The target was the bacterial small ribosomal subunit protein bS20.

Target sequence: MANHKSALKRAKQNTIKQMRNRSYKTRLRNMVKKVNQAVEAQSVDEAKTILVETQSIIDKCASKGVIHKNTASRKISRLAKKVEALAG

Starting antibody Fv, with heavy (HC) and light (LC) chains each numbered sequentially: VH: EVQLLESGPELVRLGASVKVSCKASGYTSPHDIIYWVKQSHGKSLEWIGYISTSLGMASYNQKFKGKATLTVDKSSSTAFMHLNSLTSEDSAVYYCARANYDFDTGTVSIYWGQGTSVTVSS VL: DIVMTQAAPSVPVTPGESVSISCRSSKSLVNRKGRNFLYWFLQRPGQSPQLLIYRASNRSSGVPDRFSGSGSGTAFTLRISKVEAEDVGVYYCMQSLQSPRTFGGGTKLDVK

Predicted starting complex, target first:
Amino acid sequence: MANHKSALKRAKQNTIKQMRNRSYKTRLRNMVKKVNQAVEAQSVDEAKTILVETQSIIDKCASKGVIHKNTASRKISRLAKKVEALAG
Amino acid sequence: EVQLLESGPELVRLGASVKVSCKASGYTSPHDIIYWVKQSHGKSLEWIGYISTSLGMASYNQKFKGKATLTVDKSSSTAFMHLNSLTSEDSAVYYCARANYDFDTGTVSIYWGQGTSVTVSS
Amino acid sequence: DIVMTQAAPSVPVTPGESVSISCRSSKSLVNRKGRNFLYWFLQRPGQSPQLLIYRASNRSSGVPDRFSGSGSGTAFTLRISKVEAEDVGVYYCMQSLQSPRTFGGGTKLDVK
């Protein structure tokens, strides 16, 4: 009885964590697309603004363990290079 | 050669809505961006916004949020602009345009539709 | 919003002469690397706009070399040397630095 209740509580907490992680990954994917779209549209201030917000989300994903810190650094670097090529 | 063909002239009633189409022919790219511009009679051009044809994601001039809605149909390579709650101030020629930025050379090309005249009658 | 001002609504010109069209912005359009986010368009009578100049000084493909752009920061000039009858129309500047993109009021080139 006690072990069964503890197992149910852990399963519920894992489900909540999985839903949170999926939300962060989806938000990150959409934001990366928005940066790339702004670059292709030659929208300088949009690209810069969205990049700042995207970096915040990438940093949050890394701190929550949703993605590895090295992956986060690589994603930021690639996006920043594209925005720098547009905006100087 | 890229050509953008817009839908024909529209005469619409005050308070109604209208949908302008912009179809690309010739070369297309999965990352095409379609821009929308308003030109009122005898006046300059106003930026409305843009949409990615591959992603269906739109960005708007704040002035046109709530007035204009941009969508795409990827299967027909057609972008659409929906204008709601029309007033006489919405009477204008509406252009779509496609910009291409070559990252290797830094060159910019912009191709324009022929324009769609929208006339709002009382 | 960045305000784009073309002080001259119209400029008369005789074919074969040169003309300059001015555009000013309410905010600097140059970045740290010297890139100016300023475009010039021509709209001939009854036609759609066409791109002439991008990033202040670069001619778009197919644009004759009698068209040249100059300026930086807040003041820009489109120069047309040896004006031809086909150059008639309205010339617009546009900035792309800050959303929303904004256009000047236009300058009509009245070719006599």
């Amino acid at each position: 009885m006690a072990n069964h209740k503890s197992a149910l509580k852990r399963a519920k907490q894992n489900t909540i964590k999985q839903m949170r992680n999926r939300s962060y990954k989806t938000r990150l994917r959409n934001m990366v697309k928005k940066v790339n779209q702004a670059v292709e549209a030659q929208s300088v201030d949009e690209a810069k603004t969205i990049l700042v917000e995207t970096q915040s989300i990438i940093d949050k994903c890394a701190s929550k363990g949703v993605i590895h810190k090295n992956t986060a650094s690589r994603k930021i670097s690639r996006l920043a290079k594209k925005v720098e090529a547009l905006a100087g | 050669e890229v050509q953008l063909l817009e839908s024909g002239p529209e005469l619409v009633r005050l308070g109604a809505s209208v949908k302008v189409s912009c179809k690309a022919s010739g070369y297309t790219s999965p990352h095409d961006i379609i821009y929308w511009v308003k030109q009122s009679h005898g006046k300059s051009l106003e930026w409305i916004g843009y949409i990615s044809t591959s992603l269906g994601m739109a960005s708007y001039n704040q002035k046109f949020k709530g007035k204009a809605t941009l969508t795409v149909d990827k299967s027909s390579s057609t972008a659409f602009m929906h204008l709601n709650s029309l007033t006489s101030e919405d009477s204008a020629v509406y252009y779509c345009a496609r910009a291409n930025y070559d990252f290797d050379t830094g060159t910019v090309s912009i191709y324009w539709g022929q324009g769609t005249s929208v006339t709002v009658s009382s | 919003d960045i305000v784009m001002t073309q002080a001259a609504p119209s400029v008369p010109v005789t074919p074969g002469e040169s003309v300059s069209i001015s555009c000013r912005s309410s905010k600097s359009l140059v970045n740290r690397k010297g890139r100016n986010f300023l475009y010039w368009f021509l709209q001939r009578p009854g036609q759609s706009p066409q791109l002439l100049i991008y990033r202040a000084s670069n001619r778009s493909s197919g644009v004759p070399d009698r068209f040249s752009g100059s300026g930086s920061g807040t003041a820009f000039t489109l120069r047309i040397s040896k004006v031809e009858a086909e150059d008639v129309g309205v010339y617009y500047c546009m900035q792309s630095l800050q959303s929303p993109r904004t256009f000047g009021g236009g300058t009509k080139l009245d070719v006599k």

All structures and outcomes below are predictions from a model, and none was checked by experiment.

The LC Ser96Asn mutant ranked better than the start. Serine had only grazed target Gln42 and Val44, whereas asparagine hydrogen-bonded to the Gln42 backbone, probably because its amide reached farther. Although LC Leu97 lost its backbone hydrogen bond with target Asp45, this mutant became the working design.

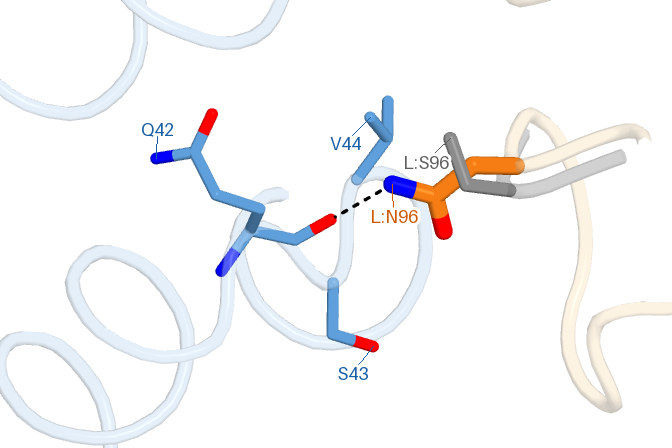
LC Ser96Asn, with the old side chain in gray, the new one in orange, and target Gln42, Ser43 and Val44 in blue. Here and below, any dashes link polar atoms that lie close in one sampled model; the discussion ignores those that don't recur across predictions.

With LC Phe37Ile, predicted affinity was far lower than for the working design. The phenylalanine had rested against target Val44 and Ala87, and the mutant could not be placed reliably on the target. Branched isoleucine may have been unable to cover this patch as a flat ring did, so phenylalanine stayed.

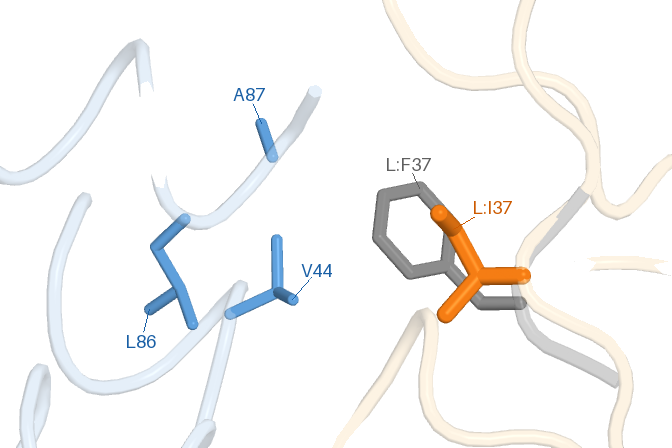
LC Phe37Ile beside target Val44, Leu86 and Ala87.

HC Phe103Tyr + LC Asn96Ser + LC Arg101Tyr ranked far worse and was dropped. HC Phe103 had contacted target Val39, while LC Asn96 and LC Arg101 had hydrogen-bonded to the target backbone at Gln42 and Ala41, respectively. No dependable complex emerged. Undoing the favorable asparagine probably contributed, but its share could not be separated.

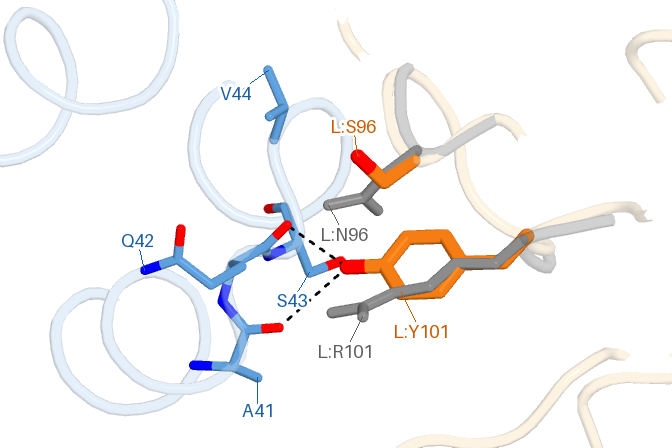
LC Arg101Tyr + LC Asn96Ser along target Ala41 to Val44.

HC Ile33Lys was expected to hurt binding severely and was not kept. Isoleucine had packed against target Glu40 and Ala41, and with lysine the binding mode became uncertain. A nearby glutamate might seem to invite a positive charge, but the result suggested that compact nonpolar packing mattered more here.

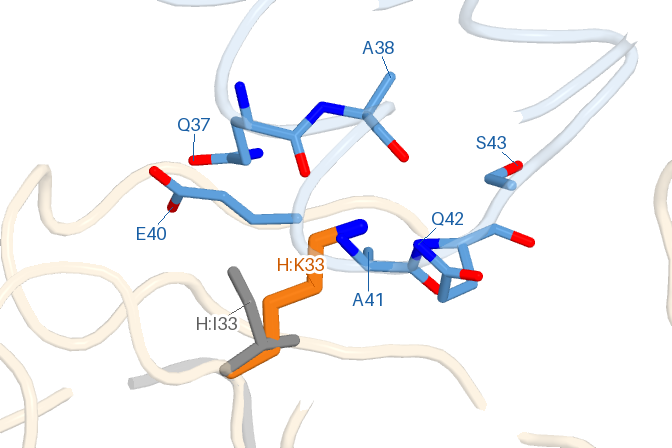
HC Ile33Lys, laid onto the earlier design's pose, near target Gln37, Glu40 and Ala41.

By the model, HC Tyr50Leu + LC Asn31Met was much less likely to bind, and it was discarded. The tyrosine had lain against target Gln37, Ala41 and Glu46 and hydrogen-bonded to Glu46. The asparagine had bonded to the backbone of target Ala87 and Gly88. The nonpolar replacements presumably forfeited these bonds, though no reliable structure confirmed it.

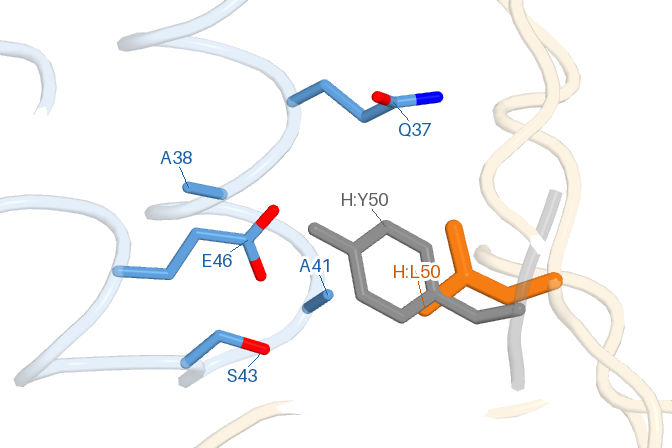
HC Tyr50Leu facing target Gln37, Ala41 and Glu46.

LC Asn31Tyr + LC Phe37Leu + LC Ser99Tyr ranked worse, leaving the working design unchanged. The original residues had supplied hydrogen bonds to the target's C-terminal backbone, packing on target Val44 and Ala87, and hydrogen bonds to target Asp45, respectively. Bulky tyrosines may have crowded sites suited to small polar groups, but the mutant's placement was too uncertain to tell.

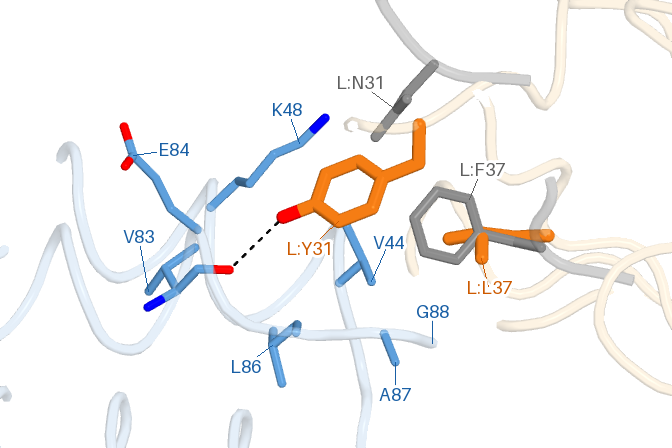
LC Asn31Tyr + LC Phe37Leu near target Val44, Ala87 and Gly88.

Predicted affinity fell sharply for HC Phe103Trp + LC Arg35Lys + LC Phe37Lys, which was set aside without a convincing bound structure. LC Arg35 had hydrogen-bonded to the backbone of target Ala85 and Leu86, and lysine kept its charge but lacked its forked donor group. The other substitutions enlarged the ring beside target Val39 and put a charge by nonpolar Val44 and Ala87. Any of them could have been responsible.

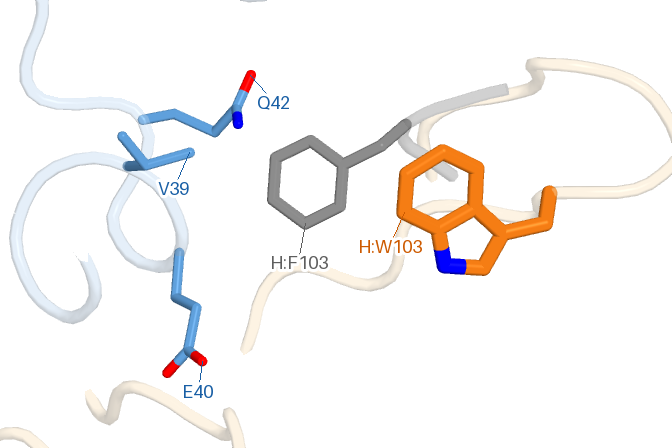
HC Phe103Trp, overlaid on the earlier design's pose, with target Val39, Glu40 and Gln42.

HC Tyr101Val + LC Phe37Leu + LC Arg55Ile ranked much worse and was rejected. HC Tyr101 had packed against target Gln42 and bonded to the Ala85 backbone, while LC Arg55 had only brushed Gln42. The new contacts could not be established. Losing the rings at HC 101 and LC 37 seemed a likelier cause than losing the marginal arginine contact.

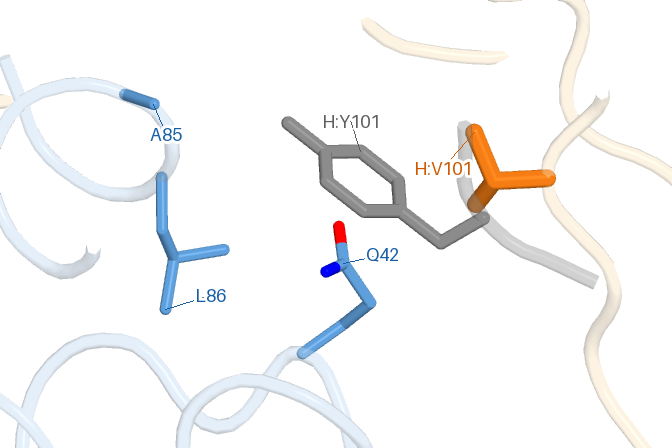
HC Tyr101Val, superimposed on the earlier design's pose, with target Gln42, Ala85 and Leu86.

HC His31Asn + HC Asp32Ser + HC Tyr101Phe was expected to help and became the working design. HC Asn31 still touched target Glu40 but lacked the histidine's hydrogen bond. HC Ser32 bonded to Glu40 through backbone and side chain, where aspartate had made no stable contact and may have been repelled by the like charge. HC Phe101 gave up the bond to target Ala85, stayed against Gln42 and added Leu86, while HC Phe103 gained contact with Ala85. No single substitution could be credited.

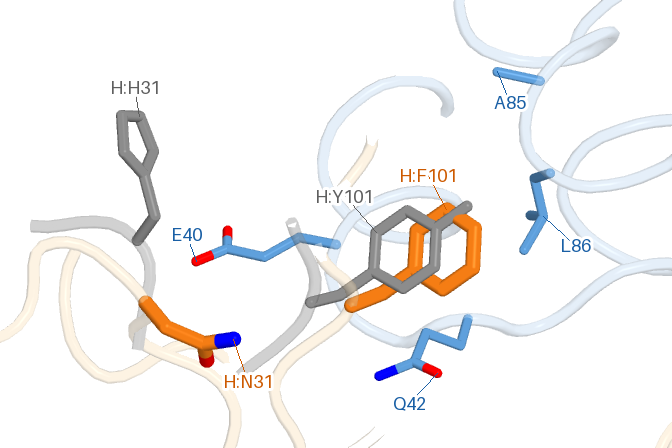
HC Tyr101Phe + HC His31Asn with target Glu40, Gln42, Ala85 and Leu86.

For HC Ile33Lys + HC Leu55Gln, predicted affinity was far lower, and the working design stood. The leucine had only skimmed target Lys33 and Gln37, whereas the isoleucine had sat against Glu40 and Ala41. The mutant found no well-defined position. Since lysine at HC 33 had already been damaging alone, it was the likelier cause.

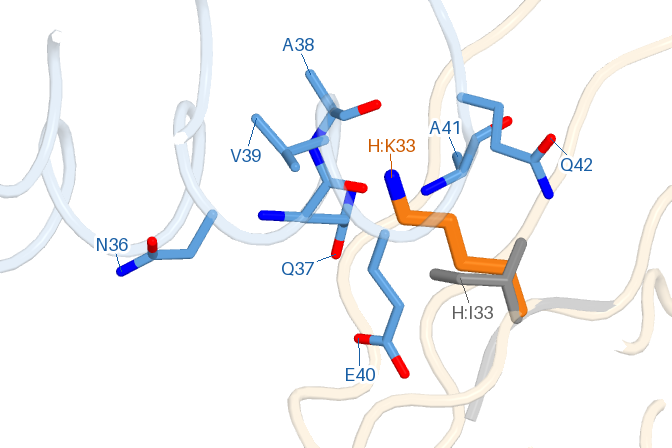
HC Ile33Lys, laid onto the earlier design's pose, along target Asn36 to Gln42.

HC Leu55Ser + HC Phe103Tyr + LC Arg101Phe ranked better and was carried forward. HC Ser55 turned a glancing contact into a hydrogen bond with the amide of target Gln37. HC Tyr103 lost the packing on target Ala85 and had no stable partner. LC Phe101 traded the arginine's bonds to the backbone of target Ala41 and Gln42 for packing against Ser43.

Elsewhere, HC Met57 reached target Asn30, and target Val44 gained a backbone hydrogen bond with LC Asn96 and packing from LC Leu97, although HC Tyr50 left Gln37. The benefit may have come from a closer overall fit around the target's Gln42–Ser43 loop.

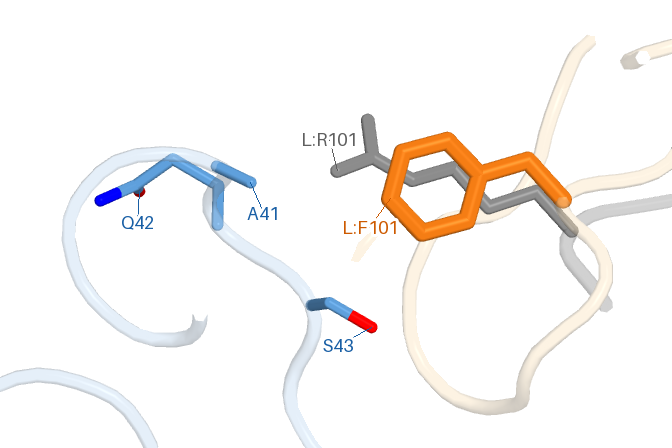
LC Arg101Phe beside target Ala41, Gln42 and Ser43.

Predicted affinity rose with HC Ala99Ser + HC Val108Ser, which became the working design. Neither nonpolar residue had engaged the target consistently. Both serines hydrogen-bonded to target Gln42, and HC Ser99 also reached the Glu40 backbone, suggesting that small hydroxyl groups satisfied the glutamine without crowding it. The HC Asn100 backbone also bonded to Gln42, HC Ile33 gained target Gln37, and HC Phe101 gained Val39. Together these apparently outweighed the loss of hydrogen bonds from HC Asn31 and HC Ser32 to target Glu40.

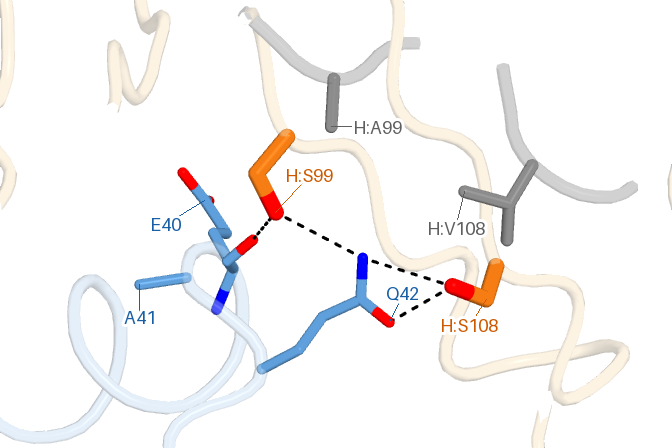
HC Ala99Ser + HC Val108Ser with target Glu40, Ala41 and Gln42.

HC Ser55Leu + HC Phe101Tyr + HC Tyr103Glu was expected to hurt and was not adopted. Leucine exchanged the hydrogen bond to target Gln37 for packing on Lys33. HC Tyr101 bonded to the backbone of target Ala85 and Leu86 but no longer packed on Ala85, and HC Glu103 touched target Lys82, as the tyrosine by then had. HC Tyr50 regained target Gln37, but HC Met57 lost Asn30 and Gln37, and HC Asn100 lost its bond to Gln42. The new hydrogen bonds seemingly did not repay these losses.

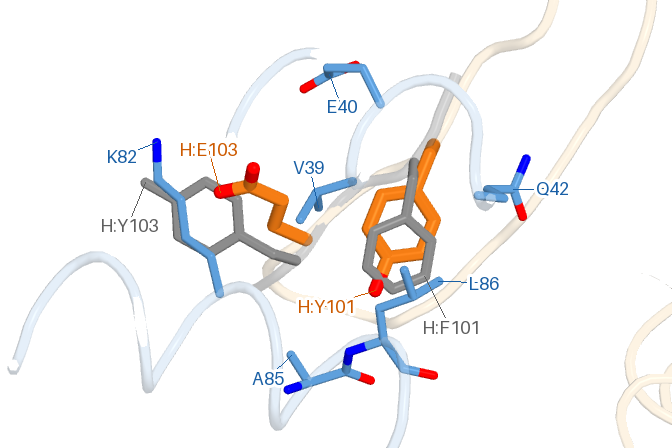
HC Phe101Tyr + HC Tyr103Glu near target Val39, Gln42, Lys82, Ala85 and Leu86.

LC Phe101Trp ranked worse, so phenylalanine was retained. The larger ring kept target Ser43 and added Gln42, and hydrogen bonds appeared from HC Ser32 to target Glu40 and from LC Ser99 to Asp45. However, HC Ser99 lost its bond to the Glu40 backbone, HC Asn100 its bond to Gln42, and HC Ile33 its contact with Gln37. The extra bulk probably shifted the target against the HC loops.

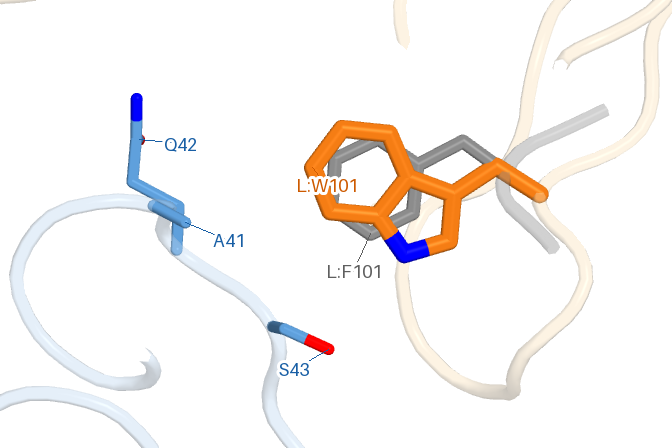
LC Phe101Trp beside target Ala41, Gln42 and Ser43.

The model rated HC Ser99Gly + LC Lys33Arg + LC Phe101Ser less likely to bind, and it was dropped. Arginine preserved the lysine's salt bridge to target Glu84 and its contact with Gly88. Glycine lost the serine's bonds to target Glu40 and Gln42, and LC Ser101 no longer reached Ser43. Hydrogen bonds from HC Ser109 and LC Tyr39 to target Gln42, and from LC Asn96 to Val44, also disappeared. The shortened side chains had probably loosened the hold on the loop.

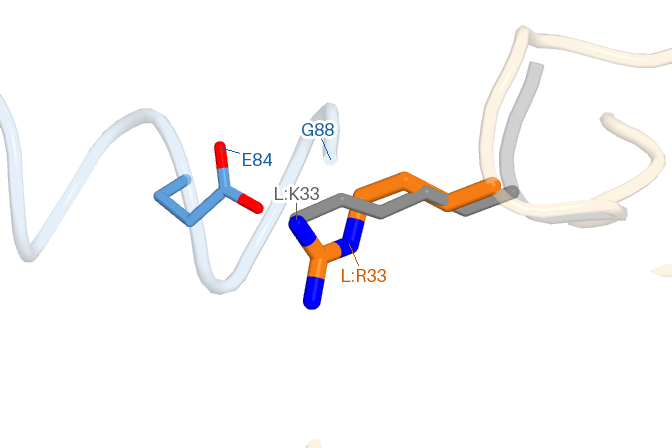
LC Lys33Arg with target Glu84 and Gly88.

HC Tyr35Ala + HC Ser52Thr + LC Phe101Ile ranked far worse and was discarded. HC Tyr35 had both packed on target Ala41 and bonded to its backbone, HC Ser52 had touched and bonded to Gln37, and LC Phe101 had covered Ser43. Removing the rings plausibly left gaps, but without a trustworthy complex the cause remained open.

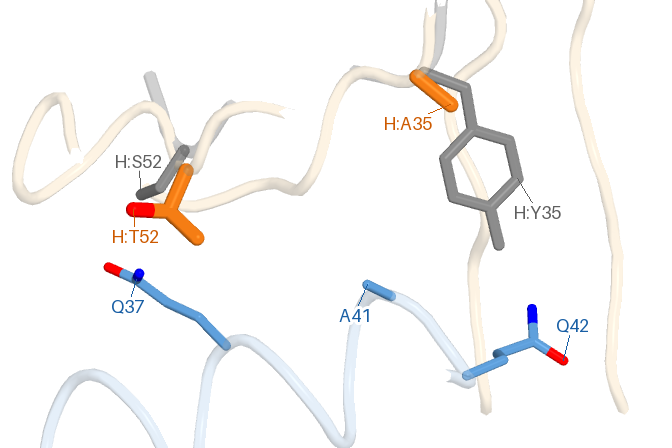
HC Ser52Thr + HC Tyr35Ala, overlaid on the earlier design's pose, with target Gln37, Ala41 and Gln42.

The best design overall carried His31Asn + Asp32Ser + Leu55Ser + Ala99Ser + Tyr101Phe + Phe103Tyr + Val108Ser in HC and Ser96Asn + Arg101Phe in LC. It ranked far better than the start, and its interface was predicted with confidence.

Final sequence: VH: EVQLLESGPELVRLGASVKVSCKASGYTSPNSIIYWVKQSHGKSLEWIGYISTSSGMASYNQKFKGKATLTVDKSSSTAFMHLNSLTSEDSAVYYCARSNFDYDTGTSSIYWGQGTSVTVSS VL: DIVMTQAAPSVPVTPGESVSISCRSSKSLVNRKGRNFLYWFLQRPGQSPQLLIYRASNRSSGVPDRFSGSGSGTAFTLRISKVEAEDVGVYYCMQNLQSPFTFGGGTKLDVK

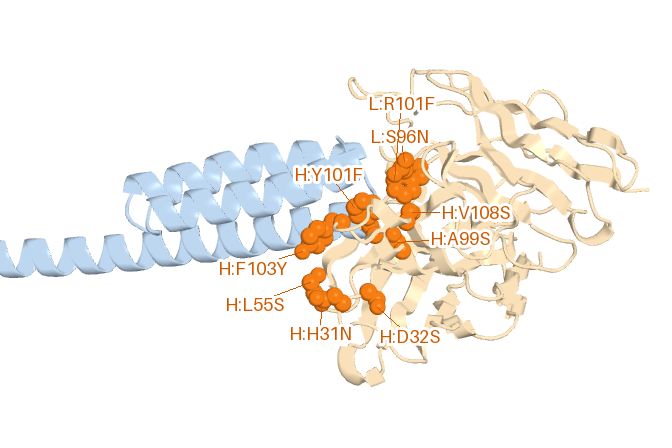
The whole final complex, with the target in pale blue, the binder in pale orange, and side chains that differ from the start as orange spheres.

Overall, the predictions favored a binder that surrounded target Gln42 with polar partners: serines at HC 99 and HC 108, asparagine at LC 96, tyrosine at LC 39, and the backbone at HC 100 and HC 109. Around these they favored close packing, with HC Ile33 and HC Tyr35 on target Ala41, HC Phe101 against Val39, Gln42, Ala85 and Leu86, LC Phe101 on Ser43, and LC Phe37 on Val44 and Ala87. Farther out, HC Ser52 and HC Ser55 offered hydroxyls to target Gln37, as HC Tyr50 and HC Ser59 did to Glu46. LC Asn31 and LC Arg35 held the target's C-terminal backbone, and a positive charge at LC 33 met Glu84. Many of these preferences rested on combined substitutions or modelled contacts alone.

The clearest things to avoid, each predicted from a single substitution, were lysine at HC 33, isoleucine in place of the ring at LC 37, and tryptophan at LC 101. More broadly, the predictions disfavored gaining contacts at the expense of the hydrogen-bond network around target Gln42.